Antibody Fv substitutions against a pentatricopeptide repeat protein

The starting design is an antibody Fv that sits against a mostly helical surface of a pentatricopeptide repeat-containing protein from flowering plants (Mesangiospermae). The structures and binding effects described here may be plausible, but all are computed, not measured.

Target sequence: MISRLASANQFKAAEELVDRMKNEKCSFTEEIFLSMFRAYGRAHKPNDVLRVFNMMKEYKFEPTEKLYVSVFAILVNESQLKMAKKFFKYMKEMGIPRSTRIINILIKAFCMNEGTMDSALRVFRDA

Starting heavy and light chains: VH: QVQLQQSGAELARPGASVKLSCKASGYTFTDYAMQWLKQRPGQGLEWIGAIFLYNGNTKFTQKFKDKATLTADKSSTTAYMQLSSLASEDSAVYYCARDIDYFNGALYWGQGTTLTVSS VL: QAVVTQESALTTSPGETVTLTCRSSTGLDSDDAFANWVQEKPDHLFTGLIGGNDNRMPGVPARFSGSLIGDKAALIITGAQTEDEAIYFCALEDDGSWVFGGGTKLTVL

The predicted pose of the binder on its target:
């Protein structure tokens, strides 16, 4: 149900249902959070993606690699490059492996900003 | 509910050391950073430094690098700040605070610990 | 290390919109720095309001908003209320390090 609400951009209803699931001690799934990230990303709401990511941690759901990569991709796609760089450093500190998907996202961020080629490569190597 | 319970008031002599504590509850201790701040009477806040519990790293304002040491005990979910070579300017209220996340700061605050350094 | 400058005091009236500003000696257009806002009420009651420039914390009233305006960070209180009388600190966060401003005392008369 939460995935359908998020897909229909009914964000308030989806988040209220997540809160009710926490209060009733229902288990959360990766797909619930992925669907919310995608919906907020489509709505051009990167701050809400970050808020939901933090909510997941507050509810003691351990974020999966896929959830980390999804947030990072959305931040880059929404031109939140300052926050994306910060989030990438956080992923490294949390031990998230450098997948092909992450490298492709970095290349995209790099291409979006022609004047930062050396800077983007330096962040990747220093990471 | 996130709660940060700080240790009680301290009285110390110049040249001594003191170790302040901050007991955390209501969240996963190792997922966040713990911030430490200083407030002298009639003055604003100074950031002392932070310990990042998920990797054990620390960062400090330059002024406090040789003054403060930050540690934590994960089993008791308690963060510590040791202040060394105490002087009168170290008399202040000290706060611990937790952010929401490493990259997106919002602070839950402890009640403060008053340190008085006098001869 | 950057120096963060805020107005020392501002006065407003209930219902007015007031803007508190925060300026860095090294500039706020750095790729890595984020502005944060903290409220101090009497008896050392601290509440986080805004993180990441414009991200309102849970439970913070909608009248509080944050933004970047020109070379400054701003905390905007739309329709100030008497309970908003407090000291407001700006803090710049860069890669996990923080620099606090001196705070702005807001009086609501």

Numbering is sequential along each chain. In CDR-H3, heavy Phe103 nestles among target Leu50, Phe53, Met83, Lys86, Phe87 and Tyr90, while heavy Arg98 pairs with target Glu58. Heavy Tyr54 rests on target Glu93 and Met94, and heavy Asp31 lies near target Glu62. The light chain faces target Lys82, Lys85 and Lys86. Each mutant is compared with the parent sequence, meaning the best design so far.

1. Light Phe34Tyr is predicted to diminish binding. In CDR-L1, the phenylalanine lies against target Lys82, Met83 and Lys86. The added hydroxyl may be hard to accommodate there, but the mutant has no reliable placement to check this against.

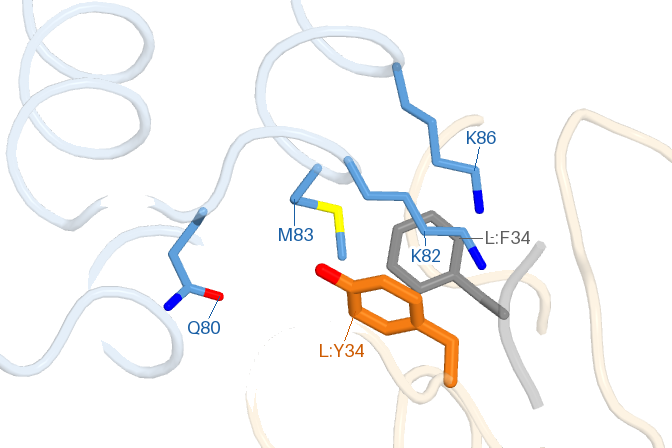
Light Phe34Tyr near target Gln80, Lys82, Met83 and Lys86, with the old side chain gray, the new one orange and target residues blue. In every panel, a dashed line is a polar contact in that particular model; the text follows the consensus of the predictions, so the two can differ.

2. Light Ser30Phe ranks worse. This CDR-L1 serine hydrogen-bonds to target Lys82 through its backbone. Phenylalanine has the same backbone atoms, so its bulk may be disturbing the loop, though the mutant's docking is too uncertain to say.

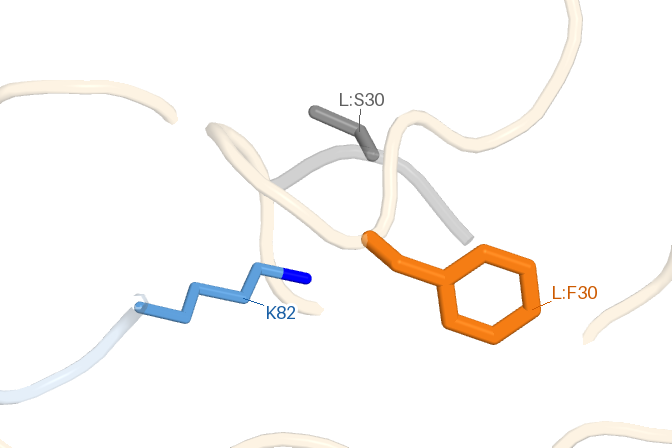
Light Ser30Phe beside target Lys82.

3. With light Glu93Asp, predicted binding is reduced. The CDR-L3 glutamate forms a salt bridge with target Lys86, and the mutant cannot be placed with confidence. Aspartate keeps the charge but is one methylene shorter, which might matter in this parent's geometry.

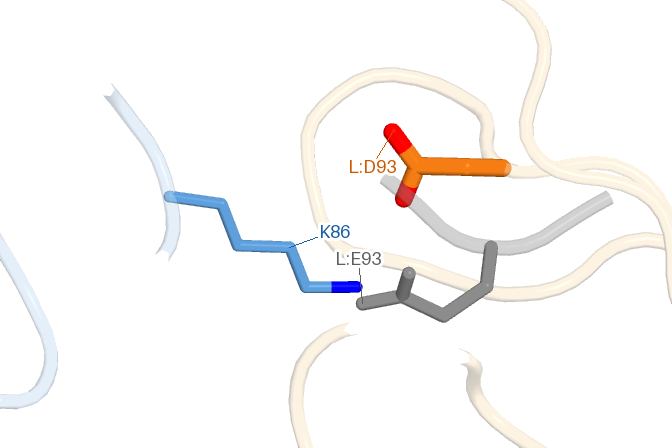
Light Glu93Asp and target Lys86, with the mutant laid onto the earlier design's pose.

4. Heavy Tyr54Phe is predicted to bind worse. The CDR-H2 tyrosine leans on target Glu93 and Met94, whereas the mutant has no dependable binding mode. Only the hydroxyl is removed, suggesting that a polar tip is useful here, although no specific bond accounts for it.

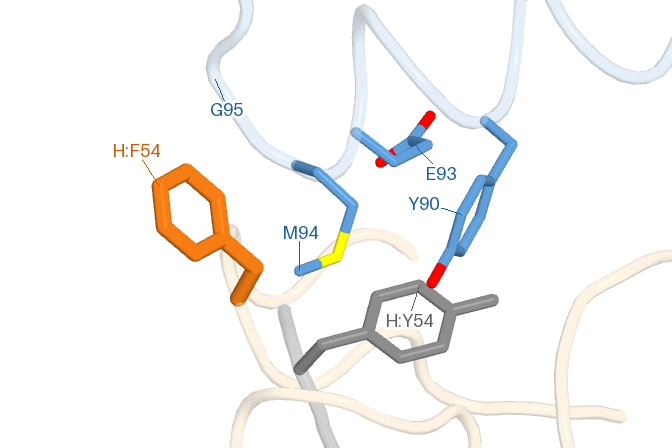
Heavy Tyr54Phe near target Tyr90, Glu93, Met94 and Gly95.

5. Light Glu93Gln also ranks worse. Glutamine is about as long as glutamate but neutral, so it cannot form the salt bridge with target Lys86. The lost charge is a likely cause, though the modelled complex is unreliable.

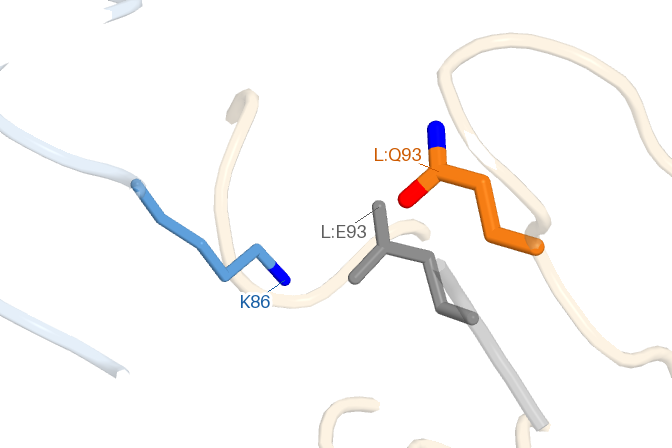
Light Glu93Gln beside target Lys86.

6. Heavy Asp101Glu leaves predicted binding essentially unchanged. The CDR-H3 aspartate touches target Asn54, while the longer glutamate finds no lasting partner. Elsewhere, heavy Asp31 gains a salt bridge with target Lys57, which may offset a small loss. The parent sequence stays.

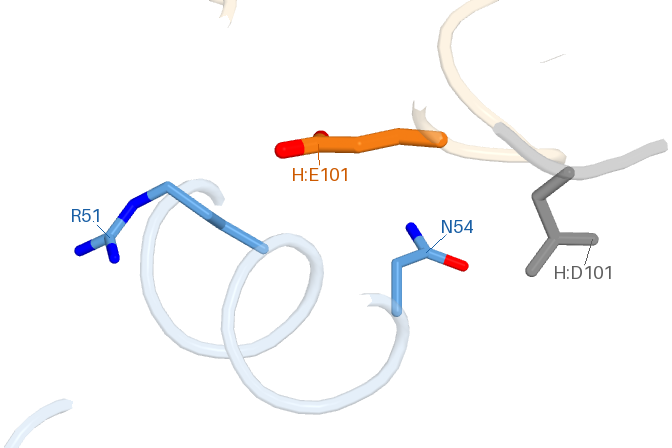
Heavy Asp101Glu near target Arg51 and Asn54, with the old binder laid onto the new pose.

7. Predicted binding is reduced by light Leu28Asn. The leucine only grazes target Lys82, and the mutant's position is uncertain, so contacts explain little. Perhaps the hydrophobic side chain supports the shape of CDR-L1.

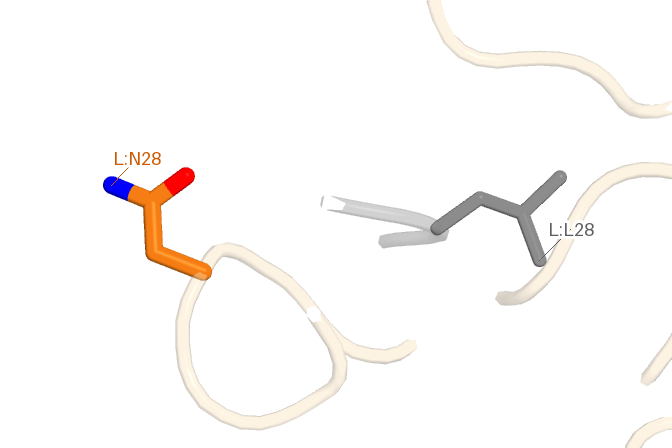
Light Leu28Asn, with the mutant laid onto the earlier design's pose and no target residue close enough to draw.

8. Heavy Asn55Ser is predicted to boost binding. In CDR-H2, the asparagine hardly reaches target Glu93, but serine sits against it and forms a hydrogen bond. Heavy Phe52 and Asn57 also engage that glutamate, and the heavy Asp31 backbone bonds to target Tyr90. The smaller side chain may let the loop settle closer. That apparently outweighs losing the contacts of heavy Tyr54 with target Glu93, heavy Arg98 with target Glu58, and heavy Phe103 with target Lys86. This mutant becomes the parent sequence.

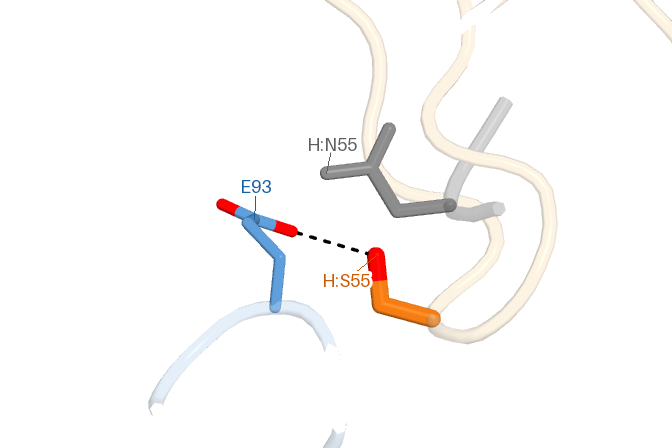
Heavy Asn55Ser beside target Glu93.

9. Light Asp95Thr ranks far worse. In the current parent, this CDR-L3 aspartate lies against target Lys89 and forms a salt bridge with it. The threonine mutant has no trustworthy placement. Removing a negative charge opposite so many lysines is a plausible cause, as is threonine's branching in the loop.

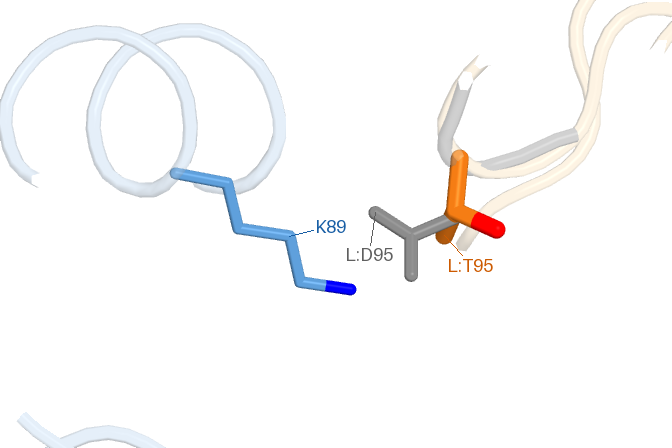
Light Asp95Thr beside target Lys89.

10. With heavy Asp31Asn, predicted binding is improved. The CDR-H1 aspartate contacts target Lys57 and Tyr90 but sits close to the like charge of target Glu62. Asparagine removes that charge and can donate hydrogen bonds, here to the backbone of target Lys57 and Phe61, and both effects probably help. The pose shifts, and heavy Thr28, Tyr32 and Ser55 bond to the backbone at target Lys60, Glu58 and Glu93, respectively. Heavy Ser55 and Asn57 release the target Glu93 side chain, and heavy Phe103 leaves target Phe53. The substitution is carried forward.

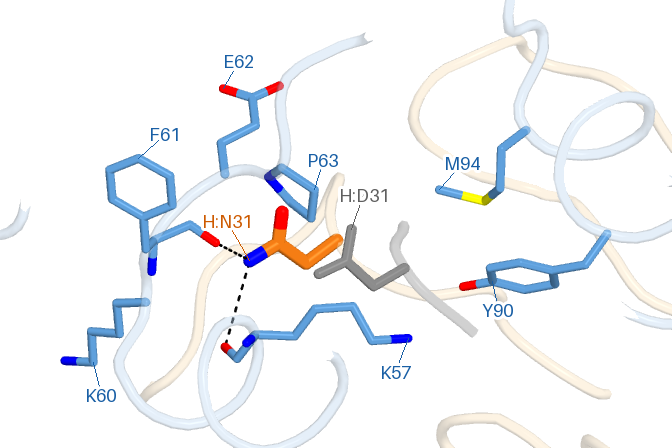
Heavy Asp31Asn among target Lys57, Lys60, Phe61, Glu62, Pro63, Tyr90 and Met94.

11. Heavy Tyr54Arg is predicted to bind better. The tyrosine by now rests on target Glu62. Arginine instead lies along target Met94 and Ile96 and hydrogen-bonds to the Met94 backbone, while heavy Asp101 gains a hydrogen bond to target Asn54. A long aliphatic stem with a polar end seems to suit this spot, consistent with phenylalanine's earlier result. The parent sequence takes on this substitution too.

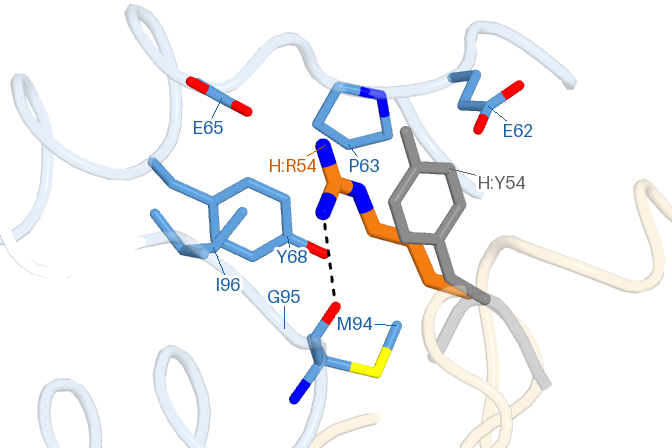
Heavy Tyr54Arg near target Glu62, Pro63, Glu65, Tyr68, Met94, Gly95 and Ile96.

12. Heavy Phe103Asp is predicted to diminish binding. The ring fills a largely hydrophobic patch formed by target Leu50, Met83, Lys86 and Phe87, whereas aspartate merely brushes target Leu50 and Asn54. Heavy Tyr102 picks up contact with target Phe87, but that apparently cannot replace the lost nonpolar packing.

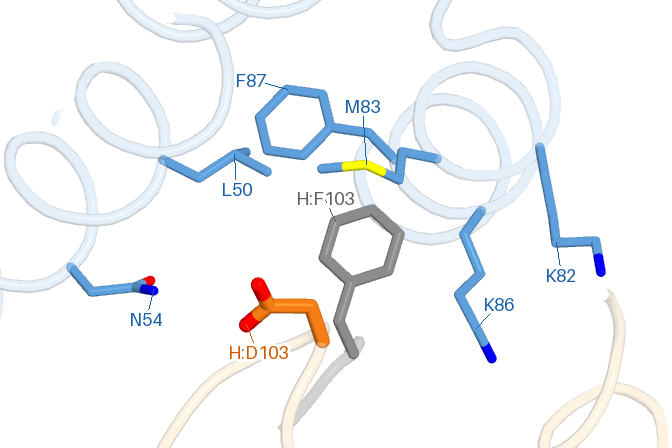
Heavy Phe103Asp among target Leu50, Asn54, Lys82, Met83, Lys86 and Phe87.

13. Heavy Asp99Glu ranks about the same. This CDR-H3 aspartate has no consistent target contact, and the longer glutamate reaches far enough to hydrogen-bond with target Tyr90. A new bond need not pay off, perhaps because it costs flexibility and bonds to water. The substitution is not kept.

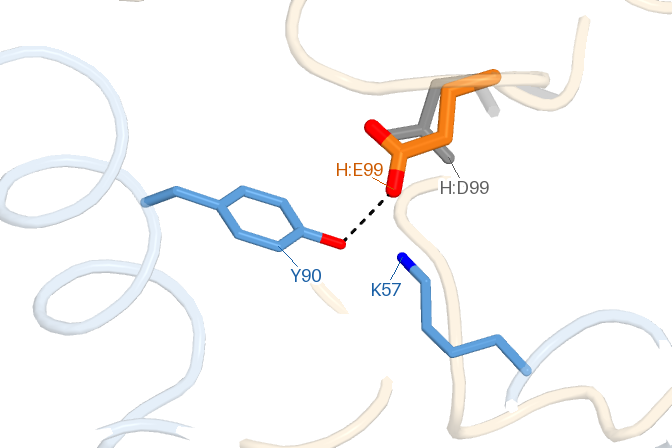
Heavy Asp99Glu near target Lys57 and Tyr90.

14. Predicted binding is unchanged with heavy Asp101Asn. The aspartate's hydrogen bond and packing with target Asn54 give way to a glancing contact with target Tyr90, while heavy Arg54 gains a salt bridge with target Glu65. Together with the glutamate mutant, this suggests the Asn54 contact is replaceable. The parent sequence is retained.

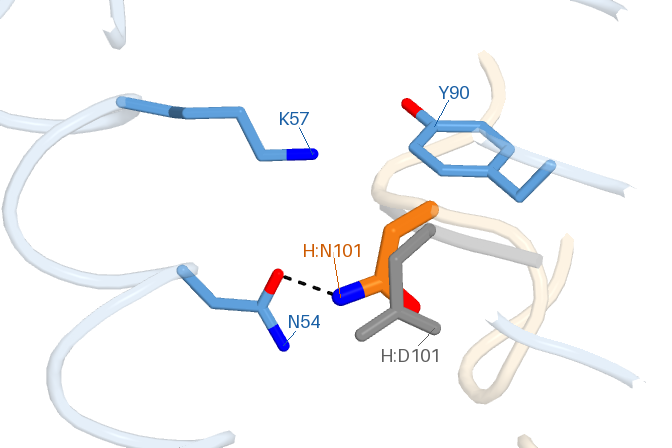
Heavy Asp101Asn near target Asn54, Lys57 and Tyr90.

15. Light Glu93Asp, now made in the updated parent, ranks about level and is not adopted. Aspartate preserves the salt bridge with target Lys86, and light Asp32 gains one with target Lys89. The same substitution ranked worse earlier, so the improved heavy-chain contacts may make the shorter acid tolerable.

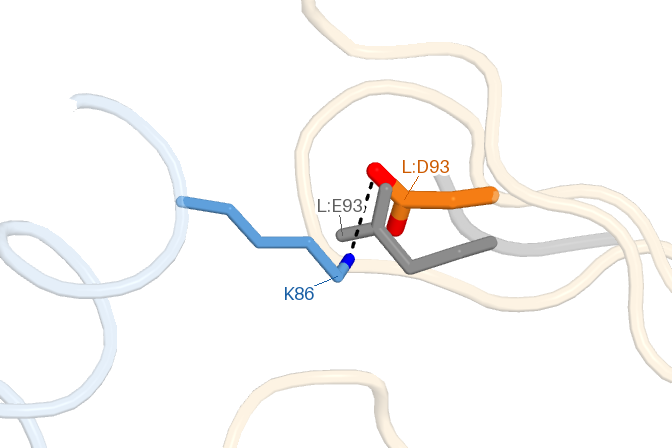
Light Glu93Asp beside target Lys86.

16. Heavy Asn31Gly is predicted to bind worse. Glycine gives up the asparagine's hydrogen bonds to the backbone of target Lys57 and Phe61. Its own backbone bonds to target Lys57 and Tyr90, and heavy Thr28 also engages Lys57, yet these do not compensate. Since glycine is neutral too, the amide itself probably contributes.

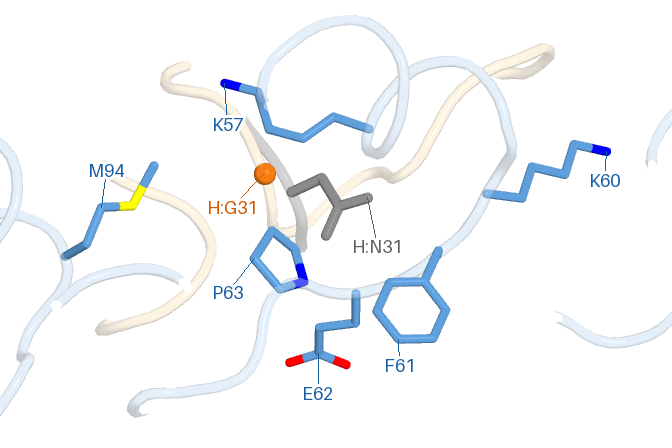
Heavy Asn31Gly near target Lys57, Lys60, Phe61, Glu62, Pro63 and Met94.

17. Light Asp95Glu makes little difference to predicted binding and is not kept. The salt bridge with target Lys89 disappears, and glutamate holds no steady contact. Heavy Arg54 bonds to the target Gly95 backbone and the heavy Phe103 backbone to target Asn54, while heavy Asp101 and Tyr102 let go of target Asn54 and Tyr90, respectively. Given threonine's result in an earlier parent, negative charge here may matter more than the particular bridge.

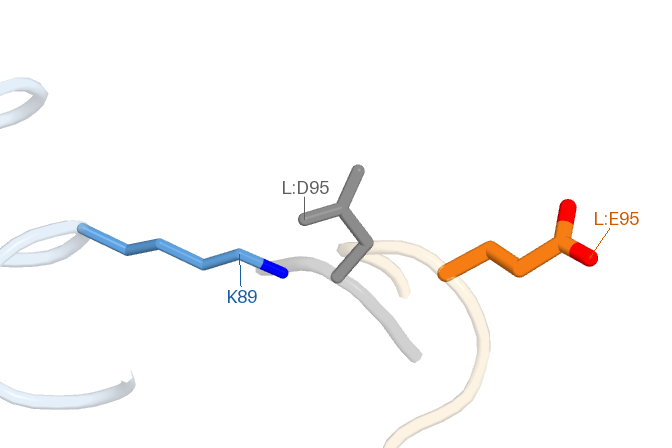
Light Asp95Glu beside target Lys89.

The best design overall carries heavy Asp31Asn + Tyr54Arg + Asn55Ser, with the light chain unaltered. It ranks far better than the start, and its interface is predicted with confidence.

Final heavy and light chains: VH: QVQLQQSGAELARPGASVKLSCKASGYTFTNYAMQWLKQRPGQGLEWIGAIFLRSGNTKFTQKFKDKATLTADKSSTTAYMQLSSLASEDSAVYYCARDIDYFNGALYWGQGTTLTVSS VL: QAVVTQESALTTSPGETVTLTCRSSTGLDSDDAFANWVQEKPDHLFTGLIGGNDNRMPGVPARFSGSLIGDKAALIITGAQTEDEAIYFCALEDDGSWVFGGGTKLTVL

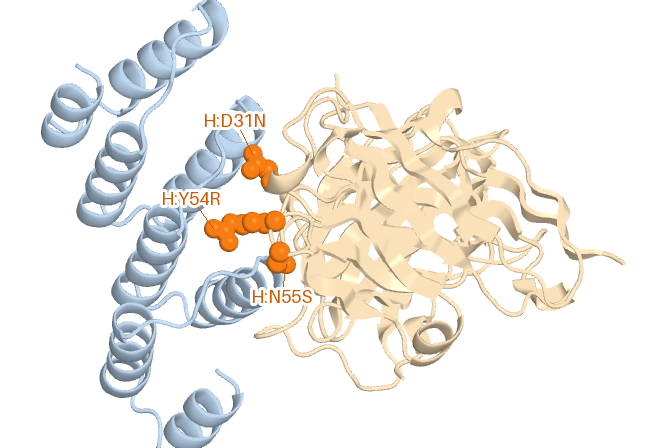
The whole final complex, with the target pale blue, the binder pale orange and side chains that differ from the start as orange spheres.

For this target, the predictions favor a hydrophobic anchor flanked by hydrogen bonds and complementary charges. The anchor is aromatic heavy Phe103, on target Leu50, Met83, Lys86 and Phe87. Heavy 31 does best with a neutral amide that bonds to the backbone of target Lys57 and Phe61. Around target Glu93, Met94 and Ile96, the preferred residues are a long, polar-tipped arginine at heavy 54 and a small serine at heavy 55. Heavy Arg98 and Lys59 pair with target Glu58 and Glu93 in the final model, though neither was varied.

On the light chain, the predictions favor acids at 93 and 95, opposite target Lys86 and Lys89, and keeping Leu28, Ser30 and Phe34 in CDR-L1. They argue against neutralizing those acids, putting an acid at heavy 103, using aspartate or glycine at heavy 31, or placing phenylalanine at heavy 54. The conservative substitutions tried at heavy 99 and 101 are tolerated but bring no predicted gain.